Substitutions in a nanobody modelled against a SAM-dependent methyltransferase

The target was a SAM-dependent methyltransferase from Pseudomonadota, or possibly one domain of it. The site spanned its N-terminal strands, nearby helices and adjoining loops. All structures and outcomes described here were computed, and none was measured experimentally.

Target sequence: MNGFGTKLQYVSIAEGEGLAIRSLLDRHQYYDPHGAAARLGICSASWPLFGMVWPSGVQLAAQLARRPVCHRERILEIGCGLGLASLVAHRRGARITASDRHPLARRFLDDNAGLNGLAPLKYRHGQWGIAHRPCSEDTGADLLSARYDLIVGSDLLYDRDAPQALAFFIDDHALPDAEVWLVDPDRGHRPAFTREMAAYGFELVSETRLGRRPEGLGRRDYKGRMLVYRRGTAQ

Starting nanobody: QLQLVESGGGLVQAGGSMRLSCAASGSVTFAMQGWHRQAPGKQRELVAAIAGDRTFYDDSVKGRFTISRDNTKNTVYLQMNSLKVEDTAVYYCARILIIRGWHHMYWGQGTQVTVSS

The predicted pose of the binder on its target:
């Protein structure tokens, strides 16, 4: 018996784009009978968060829904949770890898790919802010080890320690001329993150408010920004 | 133009059964075919779906509801058994189509299912 509940819902991403999604039932779900999540540093309060549909994840998926597909471009989503952006990109034929730290994220992603009639997408365990390589029995997937042309994520700057650890992790998985997209709901850590990214050669080249644009391209109730960083000779 | 037409709704007593049908007017490739429901004051939820050869059910209806299709009639069915008062909702047929590389969700107009105690 699973010790957590789930529900099905349809998530509208953008005009002409949507996903059928199995998510955790609510934010009160918790099930870690073998301690795998605890050993990865995931406490009971944080445990269900990967399995929820978040406004920032929907916004990131909407951005990828409009990005031209280049089959040679390698894309990584970090902190993917349910992987809405990865599912949209995968459906469009993009070369994307999804990643998260949660032991169940791969299982939910595979189920949701199937729910939308998609082949399984590539998934790796990706976690920042840890001193040791995690045990493979705890991660639910192979560890992330490659470098990418585009790294994307949503709602990753949730405390004052996140900027440094995240910038280091991004550098470790970014090609020399990589681009980085973050959708951030403004938790107050953007300036620190931009400074940390500069130490690795990344320049903030775009910062766009999503929920306040007159053109109405983002969701109307969303309060946050799309951040784009670039480094190297990328033009 | 694709049209989705639901039928089979109505009033039923708790513990009863009901079968919903959703016929499509066109012949196109569907990535997913499913049933959603929306109770008053609640968000629309997906209760059952067919994608490829697999079926999917919300935990609240698993074991009680069965989704099936008849490709010769271009029709998707929802068999609802052991109905509960909390199953009361407007039920919407929905399908995801791939048209020239675009994924579109199409909705029926909905059919009321009312389960009385």
């Amino acid at each position: 018996m699973n010790g957590f509940g789930t529900k099905l819902q349809y998530v509208s991403i953008a005009e002409g784009e949507g996903l059928a999604i199995r998510s955790l039932l609510d934010r009160h779900q918790y099930y870690d009978p073998h301690g795998a999540a605890a050993r990865l540093g995931i406490c009971s309060a944080s445990w269900p968060l990967f399995g929820m549909v978040w406004p920032s994840g929907v916004q990131l998926a909407a951005q990828l829904a409009r990005r031209p597909v280049c089959h040679r471009e390698r894309i990584l989503e970090i902190g993917c949770g349910l992987g809405l952006a990865s599912l949209v990109a995968h459906r469009r034929g993009a070369r994307i890898t999804a990643s998260d730290r949660h032991p169940l994220a791969r299982r939910f992603l595979d189920d949701n790919a199937g729910l939308n009639g998609l082949a399984p997408l590539k998934y790796r365990h990706g976690q920042w802010g840890i001193a040791h390589r995690p045990c493979s029995e705890d991660t639910g997937a192979d560890l992330l080890s490659a470098r990418y042309d585009l790294i994307v994520g949503s709602d990753l700057l949730y405390d004052r320690d996140a900027p440094q650890a995240l910038a280091f992790f991004i550098d470790d998985h970014a090609l020399p001329d990589a681009e980085v997209w973050l959708v951030d709901p403004d938790r107050g850590h953007r300036p620190a993150f931009t400074r940390e990214m500069a130490a690795y050669g990344f320049e903030l080249v775009s910062e766009t408010r999503l929920g306040r644009r007159p053109e109405g391209l983002g969701r109307r109730d969303y309060k946050g920004r799309m951040l784009v960083y670039r480094r190297g000779t990328a033009q | 133009q694709l049209q989705l037409v639901e039928s089979g709704g109505g009033l039923v007593q708790a513990g009863g059964s009901m079968r919903l049908s959703c016929a499509a007017s066109g012949s196109v490739t569907f990535a997913m075919q499913g049933w959603h429901r929306q109770a008053p004051g609640k968000q629309r939820e997906l209760v059952a779906a067919i994608a490829g050869d697999r079926t999917f059910y919300d935990d609240s209806v698993k074991g009680r509801f069965t989704i099936s299709r008849d490709n010769t009639k271009n029709t998707v069915y929802l068999q609802m058994n052991s109905l509960k008062v909390e199953d009361t909702a407007v039920y919407y047929c929905a399908r995801i189509l791939i048209i020239r590389g675009w994924h579109h969700m199409y909705w029926g107009q909905g059919t009321q299912v009312t389960v009385s105690s």

Numbering ran sequentially along each chain, without an antibody scheme. Every substitution was in the nanobody, and each variant was built on and compared with the incumbent, the best design so far.

The first variant combined Ala51Phe and Asp58Ile in CDR2. Ala51 had rested on target Leu115, while Asp58 had packed against target Leu8 and hydrogen-bonded to its backbone. Predicted binding was far weaker than for the start. No reliable pose emerged; crowding at position 51 or loss of the hydrogen bond may have been responsible.

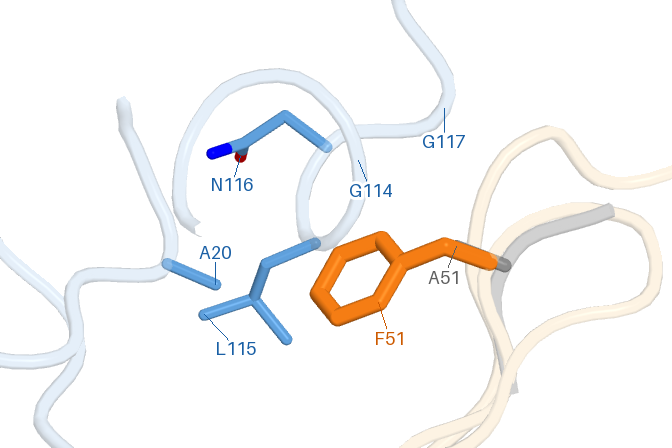
Ala51Phe overlaid on the earlier pose near target Leu115, with the old side chain gray, the new orange and target residues blue. Dashes in these pictures mark polar contacts in a single prediction; the text counts only contacts that most of the models share.

Ala31Asp was paired with Met105Leu. Ala31 in CDR1 had grazed target Asn116 and Gly117, and Met105 in CDR3 had lain against target Tyr10. Recognition was predicted to deteriorate sharply. The nanobody could not be placed with confidence, and neither substitution could be singled out.

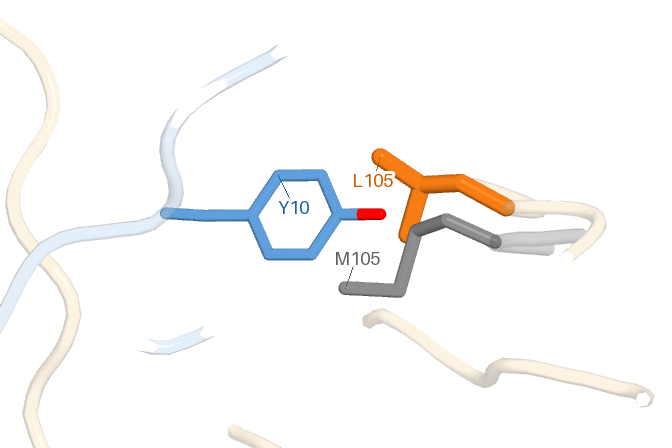
Met105Leu beside target Tyr10.

Trp102Arg replaced a CDR3 residue that had no consistent target contact. The swap gave a much stronger predicted binder, which became the incumbent. Arg102 also lacked a steady partner, and framework His36 lost its packing on target Tyr10, so the contacts did not explain the gain.

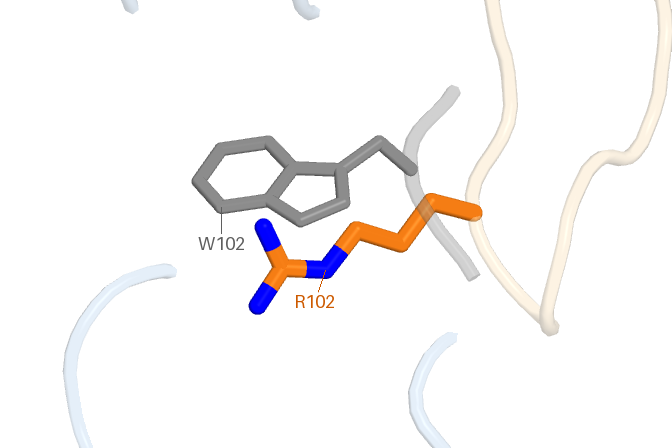
Trp102Arg, with no target residue near enough to draw.

Arg54Ser changed a CDR2 residue that had formed a salt bridge with target Asp111. The variant was predicted to be far less able to bind. It had no dependable pose, suggesting that charge pairing with this helix helped to anchor CDR2.

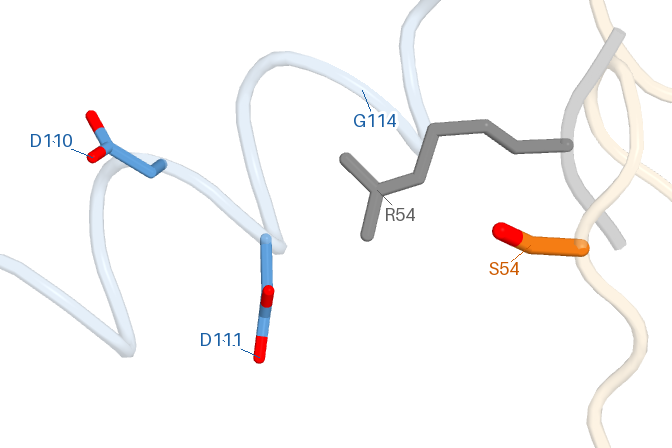
Arg54Ser near target Asp110, Asp111 and Gly114.

Phe56Ile altered the CDR2 side chain that had covered target Gly114 and Leu115. Modelled engagement waned greatly, and no convincing pose remained. Glycine leaves a helix surface exposed, and a flat ring probably covered it better than a branched side chain could.

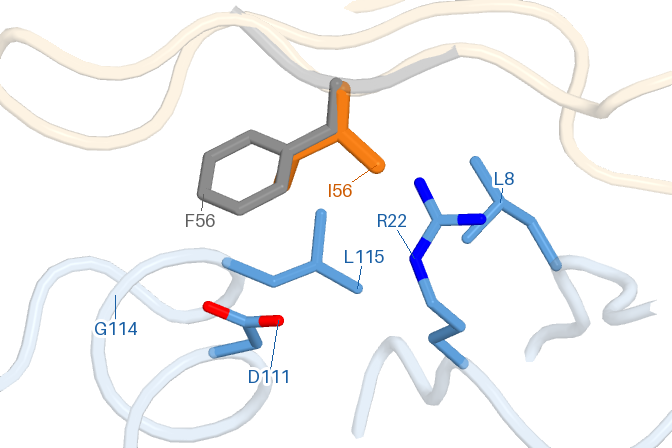
Phe56Ile overlaid on the earlier pose near target Gly114 and Leu115.

Ala31Gly came with His104Arg. Ala31 had brushed target Asn116 and Gly117, whereas His104 had no regular partner. Predicted binding was far weaker than the incumbent's. Gly31 made no lasting contact and Arg104 only skimmed target Gly16, small changes that did not account for so large a loss.

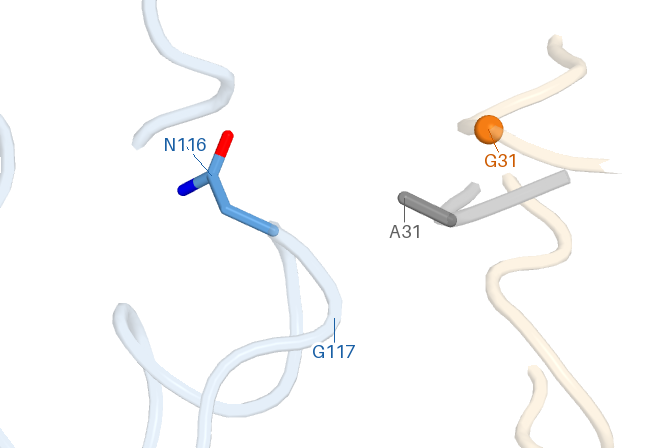
Ala31Gly near target Asn116 and Gly117.

Asp58Phe and His103Asn changed the residues that had bonded to the target Leu8 backbone and packed against target Arg91, respectively. Recognition was expected to deteriorate severely, and the pose was uncertain. Phenylalanine cannot make aspartate's side-chain hydrogen bond, a plausible cause that this pair did not isolate.

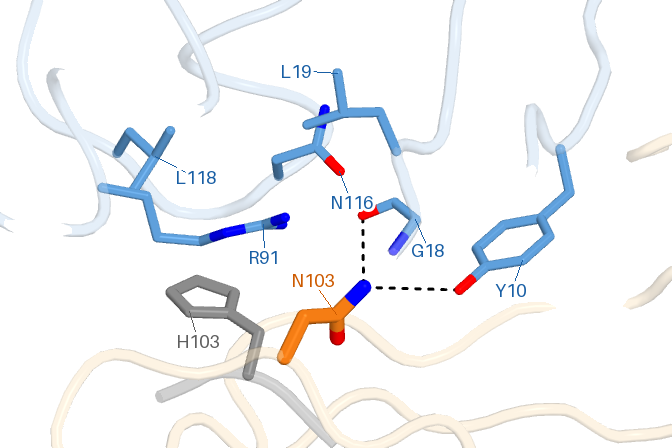
His103Asn near target Tyr10, Gly18 and Arg91.

Ile96Gln replaced a CDR3 residue in marginal contact with target Asn116. The exchange produced a stronger predicted binder and was carried forward. Gln96 hydrogen-bonded to Asn116, and nanobody His36 regained its packing on target Tyr10. An amide probably suited this polar neighbour better than a hydrocarbon did.

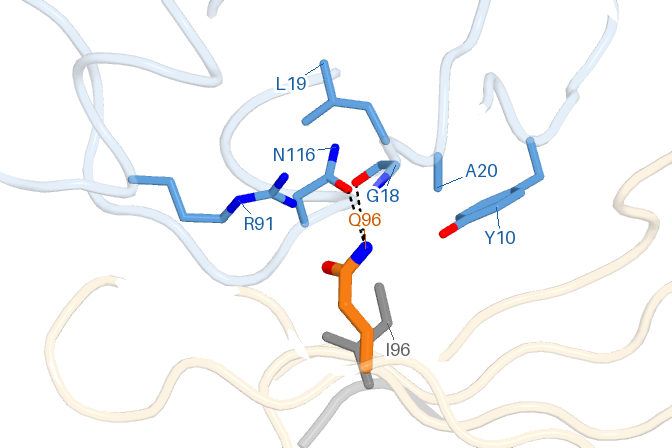
Ile96Gln near target Tyr10, Arg91 and Asn116.

Asp58Thr was combined with Gly101Phe. Asp58 had held the target Leu8 backbone, and Gly101 had lightly touched target Arg91 and Arg92. The variant was predicted to be less able to bind. Thr58 preserved both the hydrogen bond and the packing, while Phe101 grazed only Arg91. The lost charge or the added bulk could have been the cause.

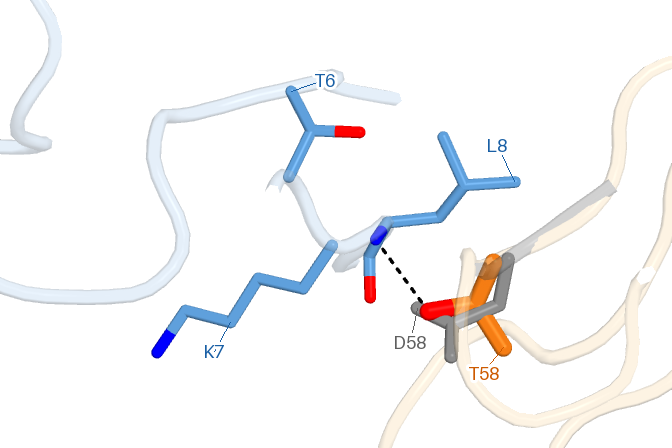
Asp58Thr beside target Thr6, Lys7 and Leu8.

Ala31Gly, now made alone, removed the methyl group near target Asn116 and Gly117. Computed engagement waned. Gly31 had no stable contact, so the methyl may have supplied a useful touch or restrained CDR1.

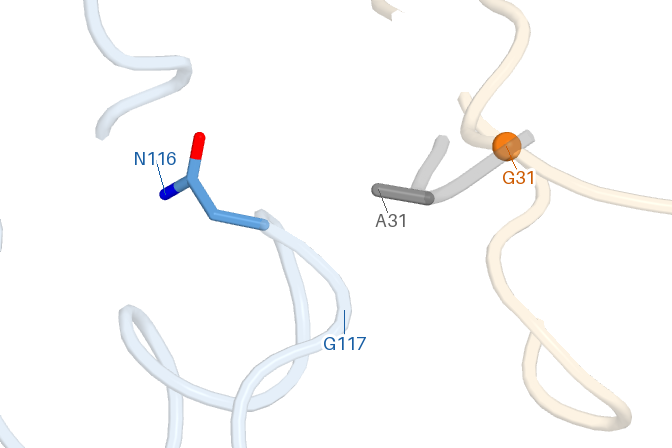
Ala31Gly beside target Asn116 and Gly117.

Met32Lys accompanied Phe56Gln. Met32 in CDR1 had just reached target Ala20 and Leu115, and Phe56 had rested on target Gly114 and Leu115. Predicted binding was far weaker, with no trustworthy pose. Polar side chains probably suited the hydrophobic surface around Leu115 poorly, although their separate effects were unresolved.

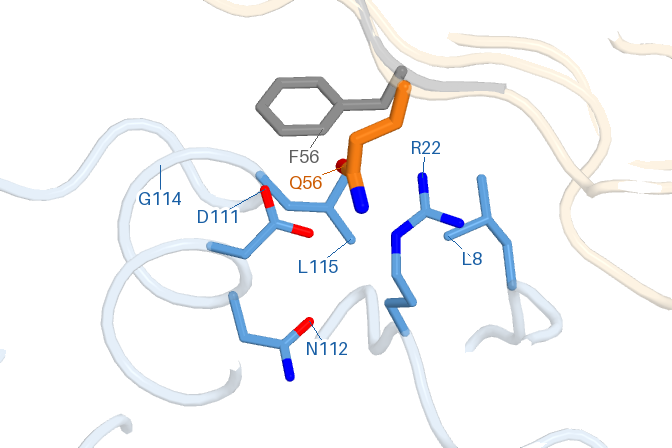
Phe56Gln overlaid on the earlier pose near target Gly114 and Leu115.

Asp58Glu lengthened the side chain bonded to the target Leu8 backbone while keeping its charge. Recognition was predicted to deteriorate greatly. Glu58 lost the hydrogen bond and merely brushed target Thr6, Lys7 and Leu8. Charge alone was apparently insufficient without a side chain short enough to fit against the strand.

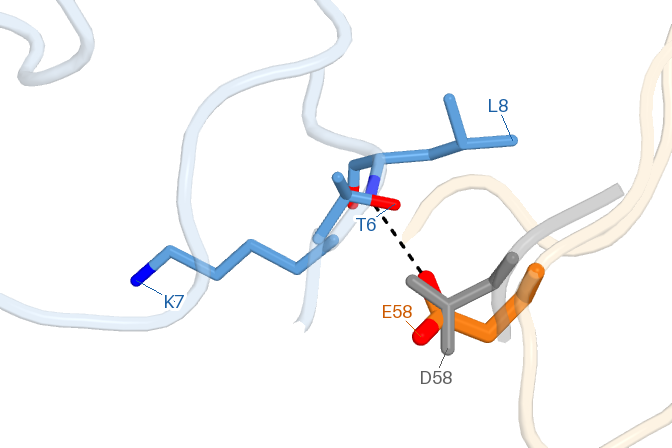
Asp58Glu beside target Thr6, Lys7 and Leu8.

His103Asn was then made alone. In this incumbent, His103 had hydrogen-bonded to target Tyr10, Arg91 and the Gly18 backbone, and packed against target Glu17, Gly18 and Arg91. The swap left an about equally good predicted binder and was not retained. Asn103 reproduced these contacts, suggesting that an amide could stand in for the ring and that Asp58Phe had driven the earlier pair's loss.

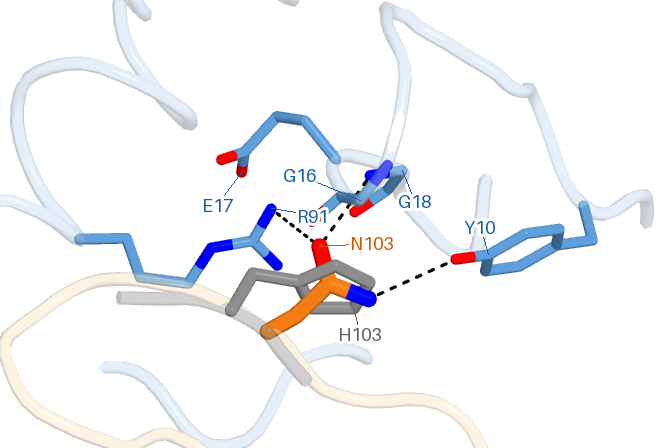
His103Asn among target Tyr10, Glu17, Gly18 and Arg91.

Ile98Asp changed a CDR3 residue that had leaned on target Arg91. The variant was predicted to be about as able to bind, and the incumbent stayed. Asp98 only grazed target Arg91 and Asn116, forming no salt bridge. The isoleucine packing therefore seemed dispensable.

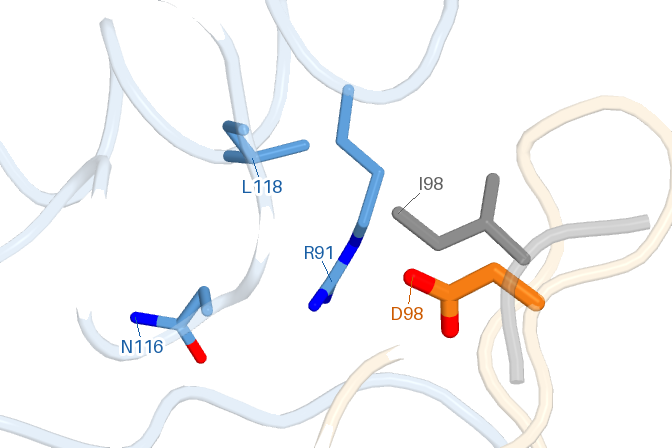
Ile98Asp near target Arg91, Asn116 and Leu118.

Gly101Asp placed an acid where glycine had skimmed target Arg91 and Arg92. Modelled engagement waned. Asp101 formed no steady contact with either arginine. As with the Phe101 variant, the result was consistent with a loop that preferred glycine's small size or flexibility.

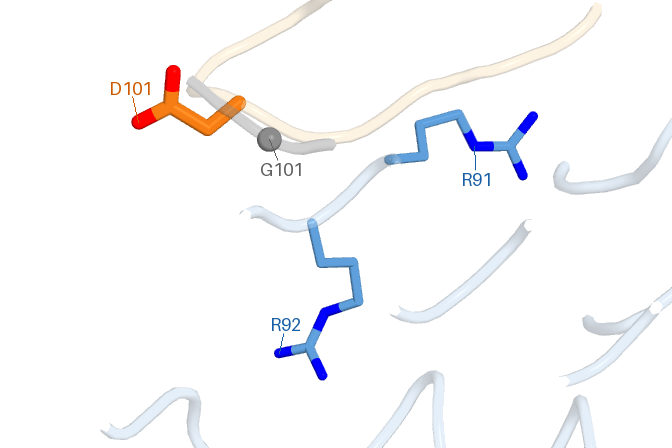
Gly101Asp near target Arg91 and Arg92.

His103Gly was paired with Met105Leu. His103 had bonded to target Tyr10, Gly18 and Arg91, and Met105 had packed against Tyr10. Predicted binding was stronger, and both substitutions entered the incumbent. Gly103 made a backbone-to-backbone hydrogen bond with target Gly18, and Leu105 kept the Tyr10 contact, although nanobody His36 lost it. Nanobody Arg102 gained packing and a salt bridge with target Glu17, while nanobody His104 bonded to the target Gly16 backbone. CDR3 may have settled closer to the strand, but neither substitution could be credited alone.

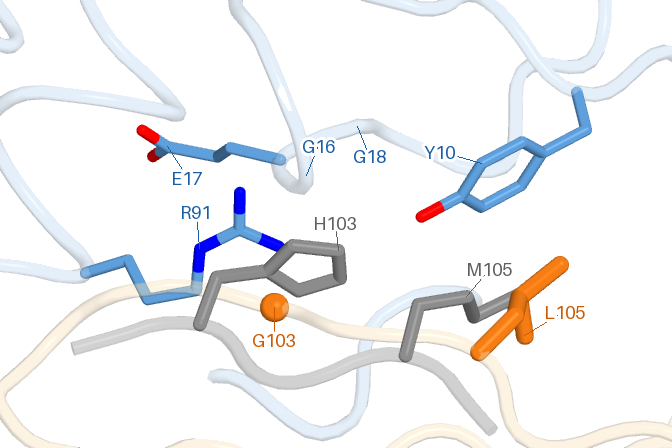
His103Gly and Met105Leu near target Tyr10, Gly16, Glu17, Gly18 and Arg91.

Gly103Ile added a branched side chain where the nanobody backbone had paired with target Gly18. Recognition was expected to deteriorate. Ile103 packed against target Glu17 and Arg91, but the backbone bond disappeared, as did Arg102's packing on target Glu17 and His104's bond to target Gly16. Its bulk probably displaced the loop from the strand.

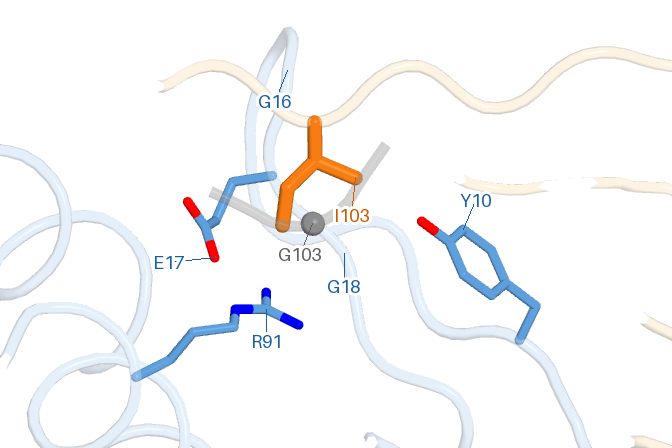
Gly103Ile near target Gly16, Glu17, Gly18 and Arg91.

The best design overall carried Ile96Gln, Trp102Arg, His103Gly and Met105Leu. It was predicted to bind far better than the start, with a confidently modelled interface.

Final nanobody: QLQLVESGGGLVQAGGSMRLSCAASGSVTFAMQGWHRQAPGKQRELVAAIAGDRTFYDDSVKGRFTISRDNTKNTVYLQMNSLKVEDTAVYYCARQLIIRGRGHLYWGQGTQVTVSS

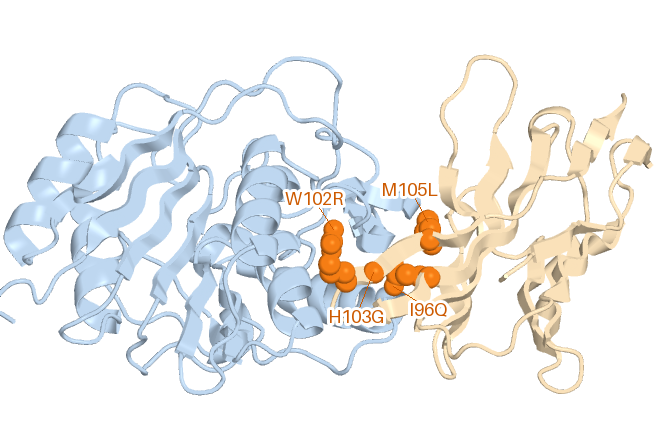
The final complex, with the target pale blue, the nanobody pale orange and side chains differing from the start as orange spheres.

The predictions favored an interface anchored by CDR2, with small Ala51 and aromatic Phe56 against target Leu115, positive Arg54 opposite target Asp111, and a short hydrogen-bonding residue, best Asp58, at the target Leu8 backbone. Nanobody Leu46, Tyr57 and Asp59 also contacted the target strands but were never varied. In CDR3, the predictions favored Arg102 near target Glu17, Gly103 and His104 along the target backbone, and hydrophobic Leu105 on target Tyr10. Polar Gln96 was also preferred, although its bond to target Asn116 was not among the final contacts, and position 98 tolerated an acid. They argued against lengthening Asp58, removing the charge of Arg54 or the ring of Phe56, trimming Ala31, adding a side chain at Gly101, and placing branched bulk at position 103.